Researcher: What is the target?

Modeller: The endoribonuclease YbeY, from a bacterium of the PVC group. The site combines helical and strand residues with neighbouring loops, and is rich in aromatic side chains. Every structure and binding outcome here is computed, and none is measured.

Researcher: The target sequence is: MKIQLHNPQTKHPLNLPAIQQLATWLGAHIQSLQQPWGEITLLLTDDSGITHYNQQYFAKNQPTDVISFRHDPIPGEPNQLTGDLIINIQRAHQEGTQRGDRDFELAFYIAHGFDHLNGATDETPQKRNAMHRREKKWLQQANELNLTTQLFQSEH

The starting nanobody, numbered sequentially rather than by an antibody scheme, is: QVQLVESGGGLVQAGGSLRLSCAASGRTVSATLSGWFRQAPGKERDIVAAIRSLSGRTYYADSVKGRFTISRDNAKNTVYLQMNSLKPEDTAVYYCNAEYYKNPGVGSEKSWGQGTQVTVSS

Structure prediction before any mutation:
């Protein structure tokens, strides 16, 4: 599996190597021999950028925290899934500041995106709770490995 | 509901060119995957080309590589197939296909056009 980062937003300096390490670790949790992943791209954007995608693909003129696109292989391509995660850094920074941990909030957005790429949905309370339990477990493990810290650069 | 409408088909001599268009109507949203398929009489519908909207990555069947080019105009919600160096074996009904997501994290829906005839005479 290959993880590609694209960071067009300029509102909050990011530690891209740290984000790469976290995303690679999370990607290993969705990799399967029966349905392998080829490439996943993380687009690190802001309210304005994610609203563009939300409007373009879902007709919703509003920001959100994460958008996930799971792509099945095209006939003739290698039998590998690909995906795009659109991550709202601005919202993660804002909500993380209110909750007292900006790095953990961003880590949660990324984990939630990978959980959706893996096929999880949140259309019922039971499915939402199952997603939250799995993502919490992943993030507890990642935190023990110091993968959920210093995702934002120091503002000093 | 998305309706896909193909245009640009017709009769052309071998070695000629055609440009097919597939316009989406009834929705303002973009497809995440768009493609062209073709079906000759008595044969199965086969993929010709595909394009992913987000990455711009393309696929071509071996029989059309180097002769056909798929492209997309996201602002117009339109997919094109430029067909050059046409051969009699390219004669078929050409269908466009598109996939749309209902909501983030929910599976995609596929839509098909009604088809446009391409006839290549020798």
């Amino acid at each position: 599996m290959k993880i590609q980062l694209h960071n067009p937003q300029t509102k909050h300096p990011l530690n891209l190597p740290a984000i790469q390490q976290l995303a690679t670790w999370l990607g290993a949790h969705i990799q399967s021999l029966q349905q392998p992943w080829g490439e996943i791209t993380l687009l690190l954007t802001d309210d304005s950028g994610i609203t563009h995608y939300n409007q373009q693909y879902f007709a919703k003129n509003q920001p959100t925290d994460v958008i996930s696109f799971r792509h099945d292989p095209i006939p003739g391509e290698p039998n590998q899934l690909t995906g795009d995660l659109i991550i709202n850094i601005q919202r993660a920074h804002q909500e993380g500041t209110q909750r007292g941990d900006r790095d953990f909030e961003l880590a949660f957005y990324i984990a939630h995106g990978f959980d959706h790429l893996n096929g999880a949905t949140d259309e019922t309370p039971q499915k939402r709770n199952a997603m939250h339990r799995r993502e919490k477990k992943w993030l507890q493990q990642a935190n023990e490995l110091n993968l959920t810290t210093q995702l934002f650069q120091s503002e000093h | 509901q998305v309706q896909l409408v193909e245009s640009g088909g017709g009769l052309v001599q071998a070695g000629g060119s055609l440009r097919l268009s597939c316009a989406a109507s009834g929705r303002t949203v973009s497809a995440t995957l768009s493609g062209w398929f073709r079906q000759a009489p008595g044969k199965e519908r086969d993929i010709v080309a595909a394009i992913r909207s987000l990455s711009g990555r393309t696929y071509y069947a071996d029989s059309v590589k180097g002769r056909f080019t798929i492209s997309r105009d996201n602002a117009k919600n339109t997919v094109y197939l430029q067909m050059n160096s046409l051969k009699p074996e390219d004669t078929a009904v050409y269908y466009c296909n598109a996939e749309y997501y209902k909501n983030p994290g929910v599976g995609s829906e596929k839509s098909w056009g009604q088809g446009t005839q391409v006839t290549v005479s020798s």

What does isoleucine in place of Thr28, in CDR1, do?

Modeller: Predicted binding is about the same. Threonine only grazes the target's Ala59 and isoleucine makes no lasting contact, so little seems to depend on this side chain. The starting design remains the current lead.

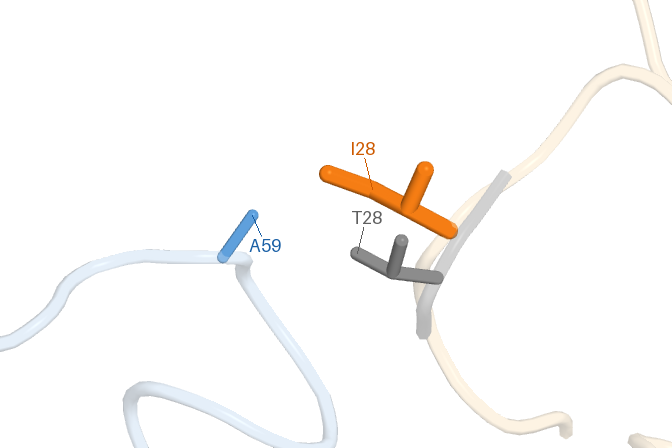
Isoleucine in place of Thr28 near Ala59, with the old side chain gray, the new one orange and target residues blue. Here and below, any dashes link polar atoms that lie close in one sampled model; a bond that most other predictions lack is treated as absent in the text.

Researcher: What about leucine in place of Ser53 with methionine in place of Leu54, both in CDR2?

Modeller: Predicted binding is weaker. Methionine keeps Leu54's contacts with the target's Tyr53, Tyr57, Phe69 and Asp84. Leucine, lacking a hydroxyl, loses Ser53's hydrogen bond and packing with target Tyr57. That may be the cost, despite a new hydrogen bond from binder Tyr101 to target His71, but neither substitution is isolated.

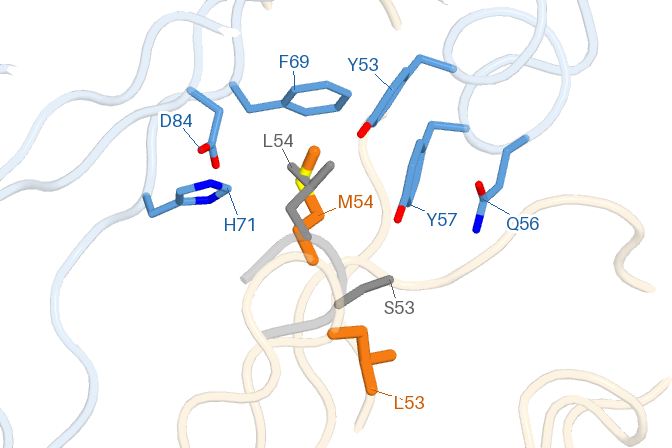
Leucine in place of Ser53 and methionine in place of Leu54, with target Tyr53, Tyr57, Phe69 and Asp84.

Researcher: And leucine in place of Val29, in CDR1, with glycine in place of Leu54?

Modeller: This mutant is predicted to bind far more weakly, with no reliable placement on the target. In the current lead, Val29 rests against target Tyr57, Phe58 and Ala59. Leucine might crowd that spot, while glycine removes the side chain lying among the aromatic rings next to it.

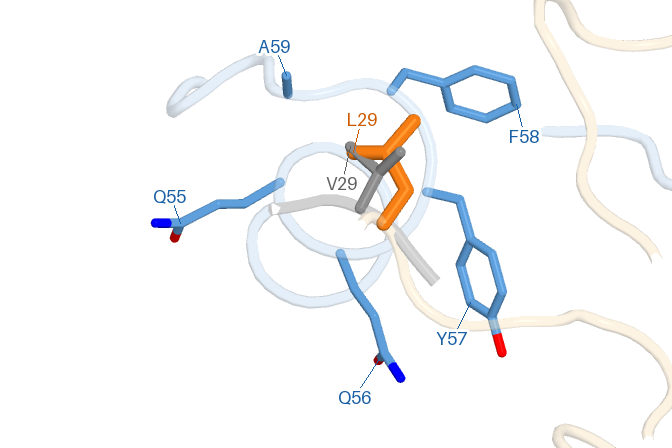
Leucine in place of Val29, with target Tyr57, Phe58 and Ala59.

Researcher: Glutamate in place of Leu54, plus isoleucine in place of Tyr101 in CDR3?

Modeller: Far weaker predicted binding, and the docking is uncertain. Glutamate would put a negative charge among aromatic rings and beside the target's Asp84. Tyr101 normally lies against target Phe58 and Arg70 and hydrogen-bonds to the Arg70 backbone, so replacing it could hurt too.

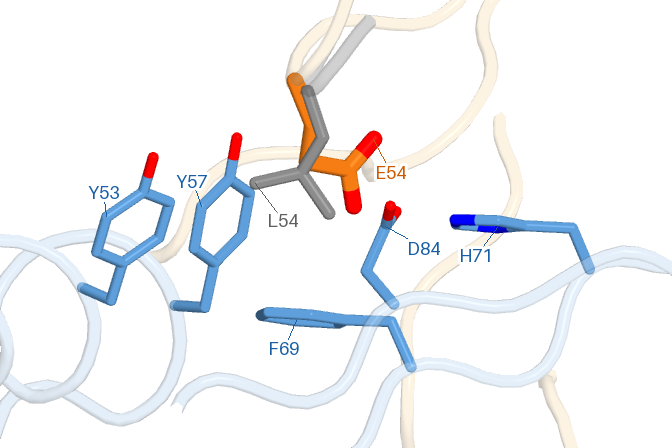
Glutamate in place of Leu54, with target Tyr53, Tyr57, Phe69 and Asp84.

Researcher: Suppose glutamate in place of Leu54 comes with glycine in place of Thr28?

Modeller: Predicted binding is again far weaker, without a dependable binding mode. Since Thr28 hardly reaches the target, the glutamate is the likelier cause, although glycine could also loosen CDR1.

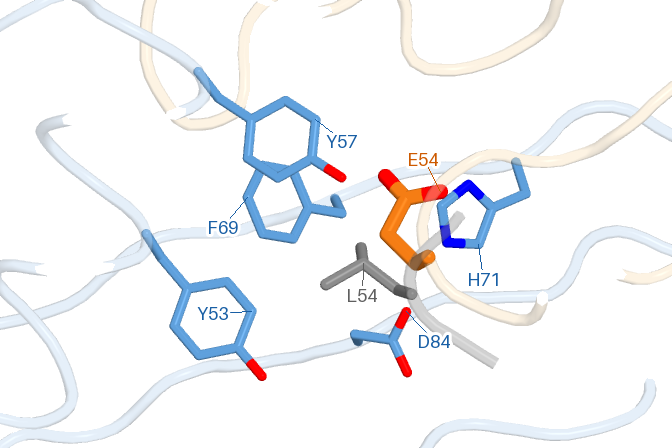
Glutamate in place of Leu54, near target Tyr53, Tyr57, Phe69 and Asp84.

Researcher: How about leucine in place of Ala31, in CDR1, and alanine in place of Gly105, in CDR3?

Modeller: The pair makes predicted binding far weaker and leaves the nanobody's position unresolved. Ala31 brushes target Tyr57, and Gly105 skims target Ser68, His116, Ala120 and Thr121. Either spot may lack room for more bulk, or CDR3 may need glycine's backbone freedom.

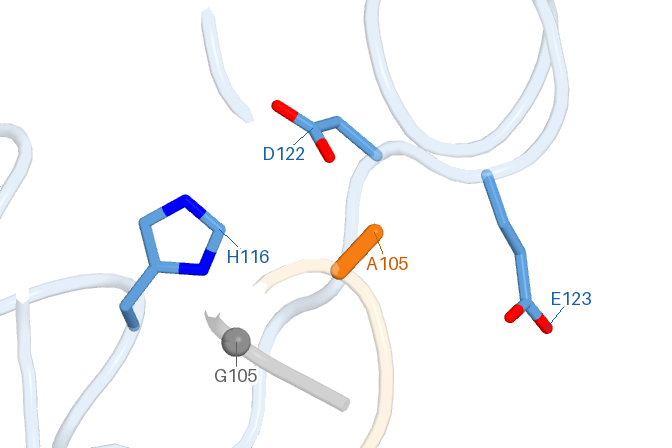
Alanine in place of Gly105, with target His116, Asp122 and Glu123.

Researcher: What happens with serine in place of Leu54 alone?

Modeller: Predicted binding becomes far weaker, and no trustworthy complex emerges. This isolates the position: small, polar serine presumably cannot cover the target's aromatic patch as leucine does. Losing that hydrophobic bulk could explain the glycine and glutamate mutants at 54 as well.

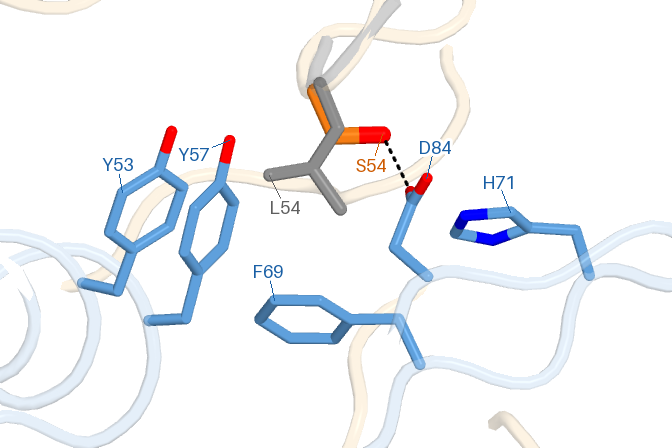
Serine in place of Leu54, with target Tyr53, Tyr57, Phe69 and Asp84.

Researcher: Isoleucine in place of Ser30 and asparagine in place of Thr32, both in CDR1?

Modeller: Predicted binding hardly changes, so the current lead stays. Isoleucine loses serine's side-chain hydrogen bond to target Gln56 but keeps the backbone one and the packing with Gln56 and Tyr57. Asparagine only grazes target Tyr57, whereas threonine sits against it and Phe69. Binder Arg52 loses its hold on target Ile74 and Glu77, and binder Tyr101 trades its Arg70 hydrogen bond for one to His71 while reaching target Tyr57, perhaps compensating.

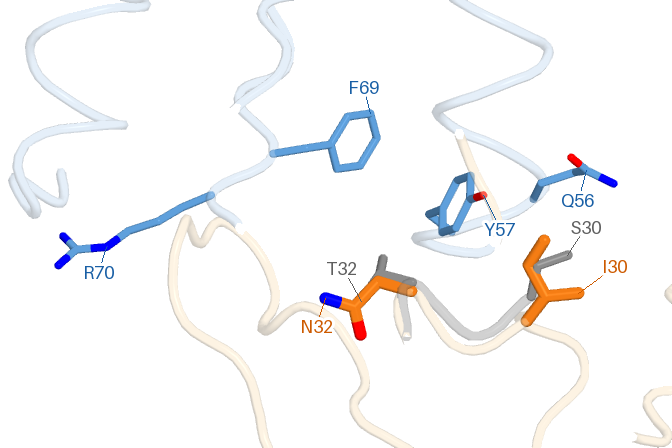
Isoleucine in place of Ser30 and asparagine in place of Thr32, with target Gln56, Tyr57 and Phe69.

Researcher: What does threonine in place of Leu33, in CDR1, do?

Modeller: Predicted binding is stronger, and this mutant becomes the current lead. Leucine presses against target Ile74, while the smaller threonine only brushes it and His71. Binder Leu54 gains target Ile86 but loses Tyr57 and Phe69, and binder Arg52 loses its salt bridge to target Glu77. These contacts don't readily explain the gain.

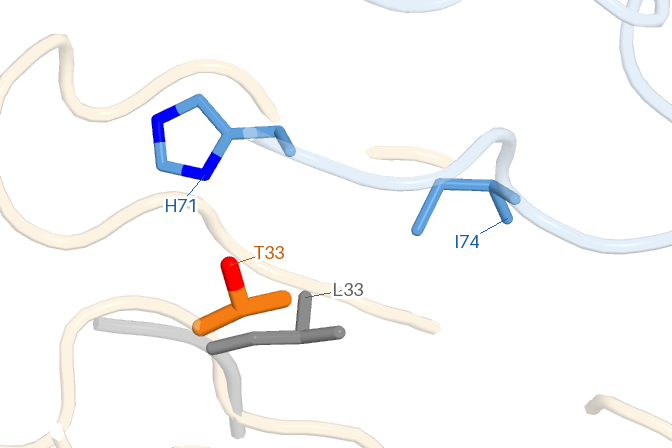
Threonine in place of Leu33, with target His71 and Ile74.

Researcher: And threonine in place of Ser55, in CDR2?

Modeller: It strengthens predicted binding and joins Thr33 in the current lead. Serine has no consistent partner, whereas threonine lightly meets Thr41 and Asp84 on the target's strands. Its extra methyl group may fill a small gap while the hydroxyl is retained.

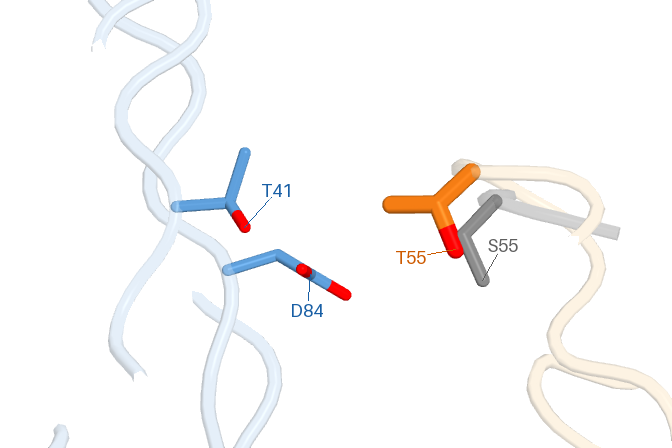
Threonine in place of Ser55, with target Thr41 and Asp84.

Researcher: Tyrosine in place of Lys102, in CDR3?

Modeller: Predicted binding is essentially unchanged, and the substitution is not kept. Both side chains merely graze target Phe58, so the ring apparently finds little to stack against. Target Lys60 loses a hydrogen bond with binder Asn103 and gains contact with binder Pro104.

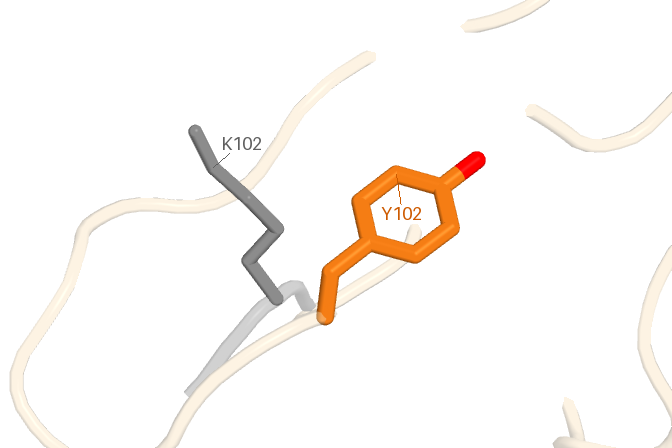
Tyrosine in place of Lys102, with no target residue close enough to draw.

Researcher: What about histidine in place of Ser30?

Modeller: Predicted binding stays level, as does the current lead. Histidine preserves both kinds of hydrogen bond to target Gln56 and the packing with Gln56 and Tyr57. Serine, isoleucine and histidine all keep the backbone bond, suggesting it matters more than the side chain.

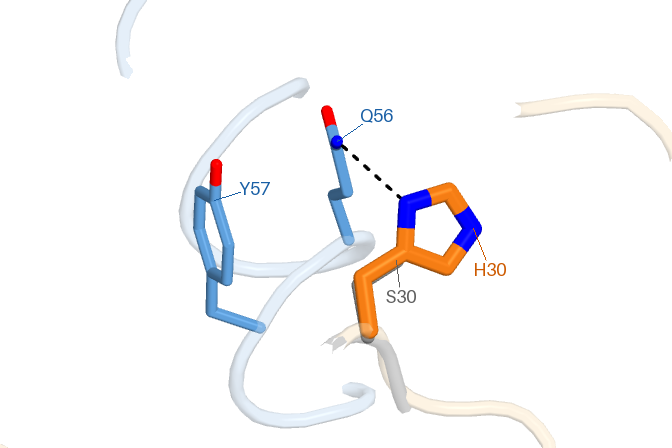
Histidine in place of Ser30, with target Gln56 and Tyr57.

Researcher: Isoleucine in place of Ala31 with arginine in place of Gly105?

Modeller: The result is far weaker predicted binding, with no credible docked arrangement. Once more, larger side chains replace small residues lying close to the target's Tyr57 and His116. Crowding is plausible, but these positions change together in both mutants, so one alone might be responsible.

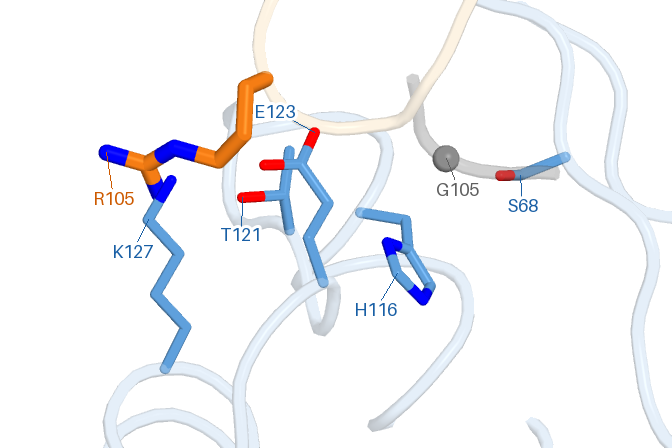
Arginine in place of Gly105, laid onto the earlier design's pose, with target Ser68, His116 and Thr121.

Researcher: Glycine in place of Ser53, together with tyrosine in place of Lys110 in CDR3?

Modeller: Predicted binding is far weaker. Glycine gives up the hydrogen bond and packing with target Tyr57, only skimming His71 and Asp84. Tyrosine brushes target Asp72, as lysine does, and also Ile74. The nanobody shifts: Val29 leaves its patch, while binder Thr28 meets target Gln56 and Tyr57 and binder Thr33 settles against Ile74. Both replacements of Ser53 accompany weaker predictions, hinting that its hydroxyl helps position the binder, though neither occurs alone.

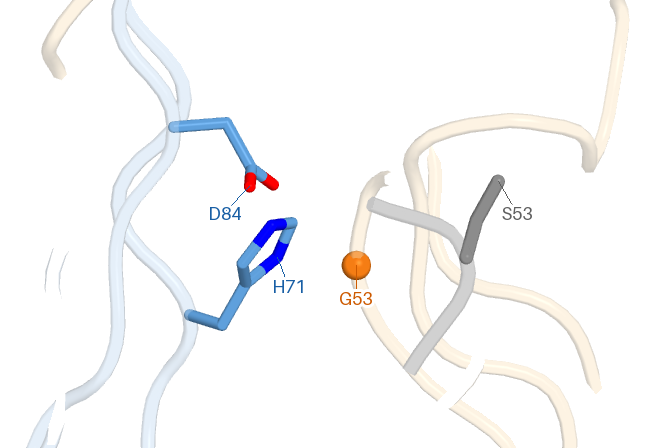
Glycine in place of Ser53, with the old binder laid onto the new pose, near target His71 and Asp84.

Researcher: And lysine in place of Arg57, in CDR2, with glycine in place of Asn103, in CDR3?

Modeller: Predicted binding is stronger, and both enter the current lead. Lysine keeps the salt bridge to target Glu39, while glycine drops the hydrogen bond to target Lys60. Binder Pro104 moves from target Phe58 to His116, framework Phe37 gains target Pro75, and binder Tyr101 loses its hydrogen bond to the target's Arg70 backbone. Glycine may let CDR3 settle differently, but the credit cannot be divided.

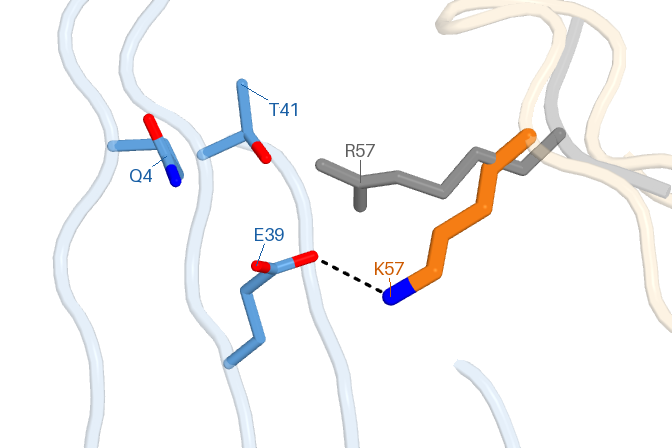
Lysine in place of Arg57, with target Glu39 and Thr41.

Researcher: Which design is best overall?

Modeller: That one, carrying Thr33, Thr55, Lys57 and Gly103. Its predicted binding is far stronger than the starting design's, and its interface is modelled with confidence.

Its sequence is: QVQLVESGGGLVQAGGSLRLSCAASGRTVSATTSGWFRQAPGKERDIVAAIRSLTGKTYYADSVKGRFTISRDNAKNTVYLQMNSLKPEDTAVYYCNAEYYKGPGVGSEKSWGQGTQVTVSS

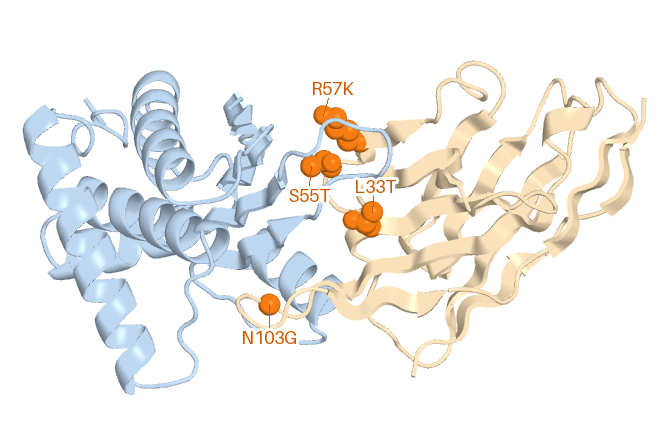
The final complex, with the target pale blue, the binder pale orange and side chains differing from the start as orange spheres.

Researcher: So what does this target want from a binder?

Modeller: Most clearly, the predictions favor hydrophobic bulk at binder position 54, where leucine finally lies against target Tyr53, Phe69, Asp84 and Ile86. Around target Tyr57, they favor compact Val29 and the hydroxyl of Ser53, though that evidence comes from paired substitutions. Position 30 accepts varied side chains while its backbone bonds to target Gln56.

They also favor threonine at binder positions 33 and 55, and retain a positive charge at 57 facing target Glu39. Binder Arg52, Ala50 and Tyr59 surround target Ile74, framework Phe37 and Ile47 meet Pro75, and aromatic Tyr101 covers target Phe69 and Arg70. In CDR3, glycine at 103 accompanies Pro104 reaching target His116.

The predictions argue against small or acidic residues at binder position 54, removing the hydroxyl at 53, and enlarging Ala31 and Gly105 together.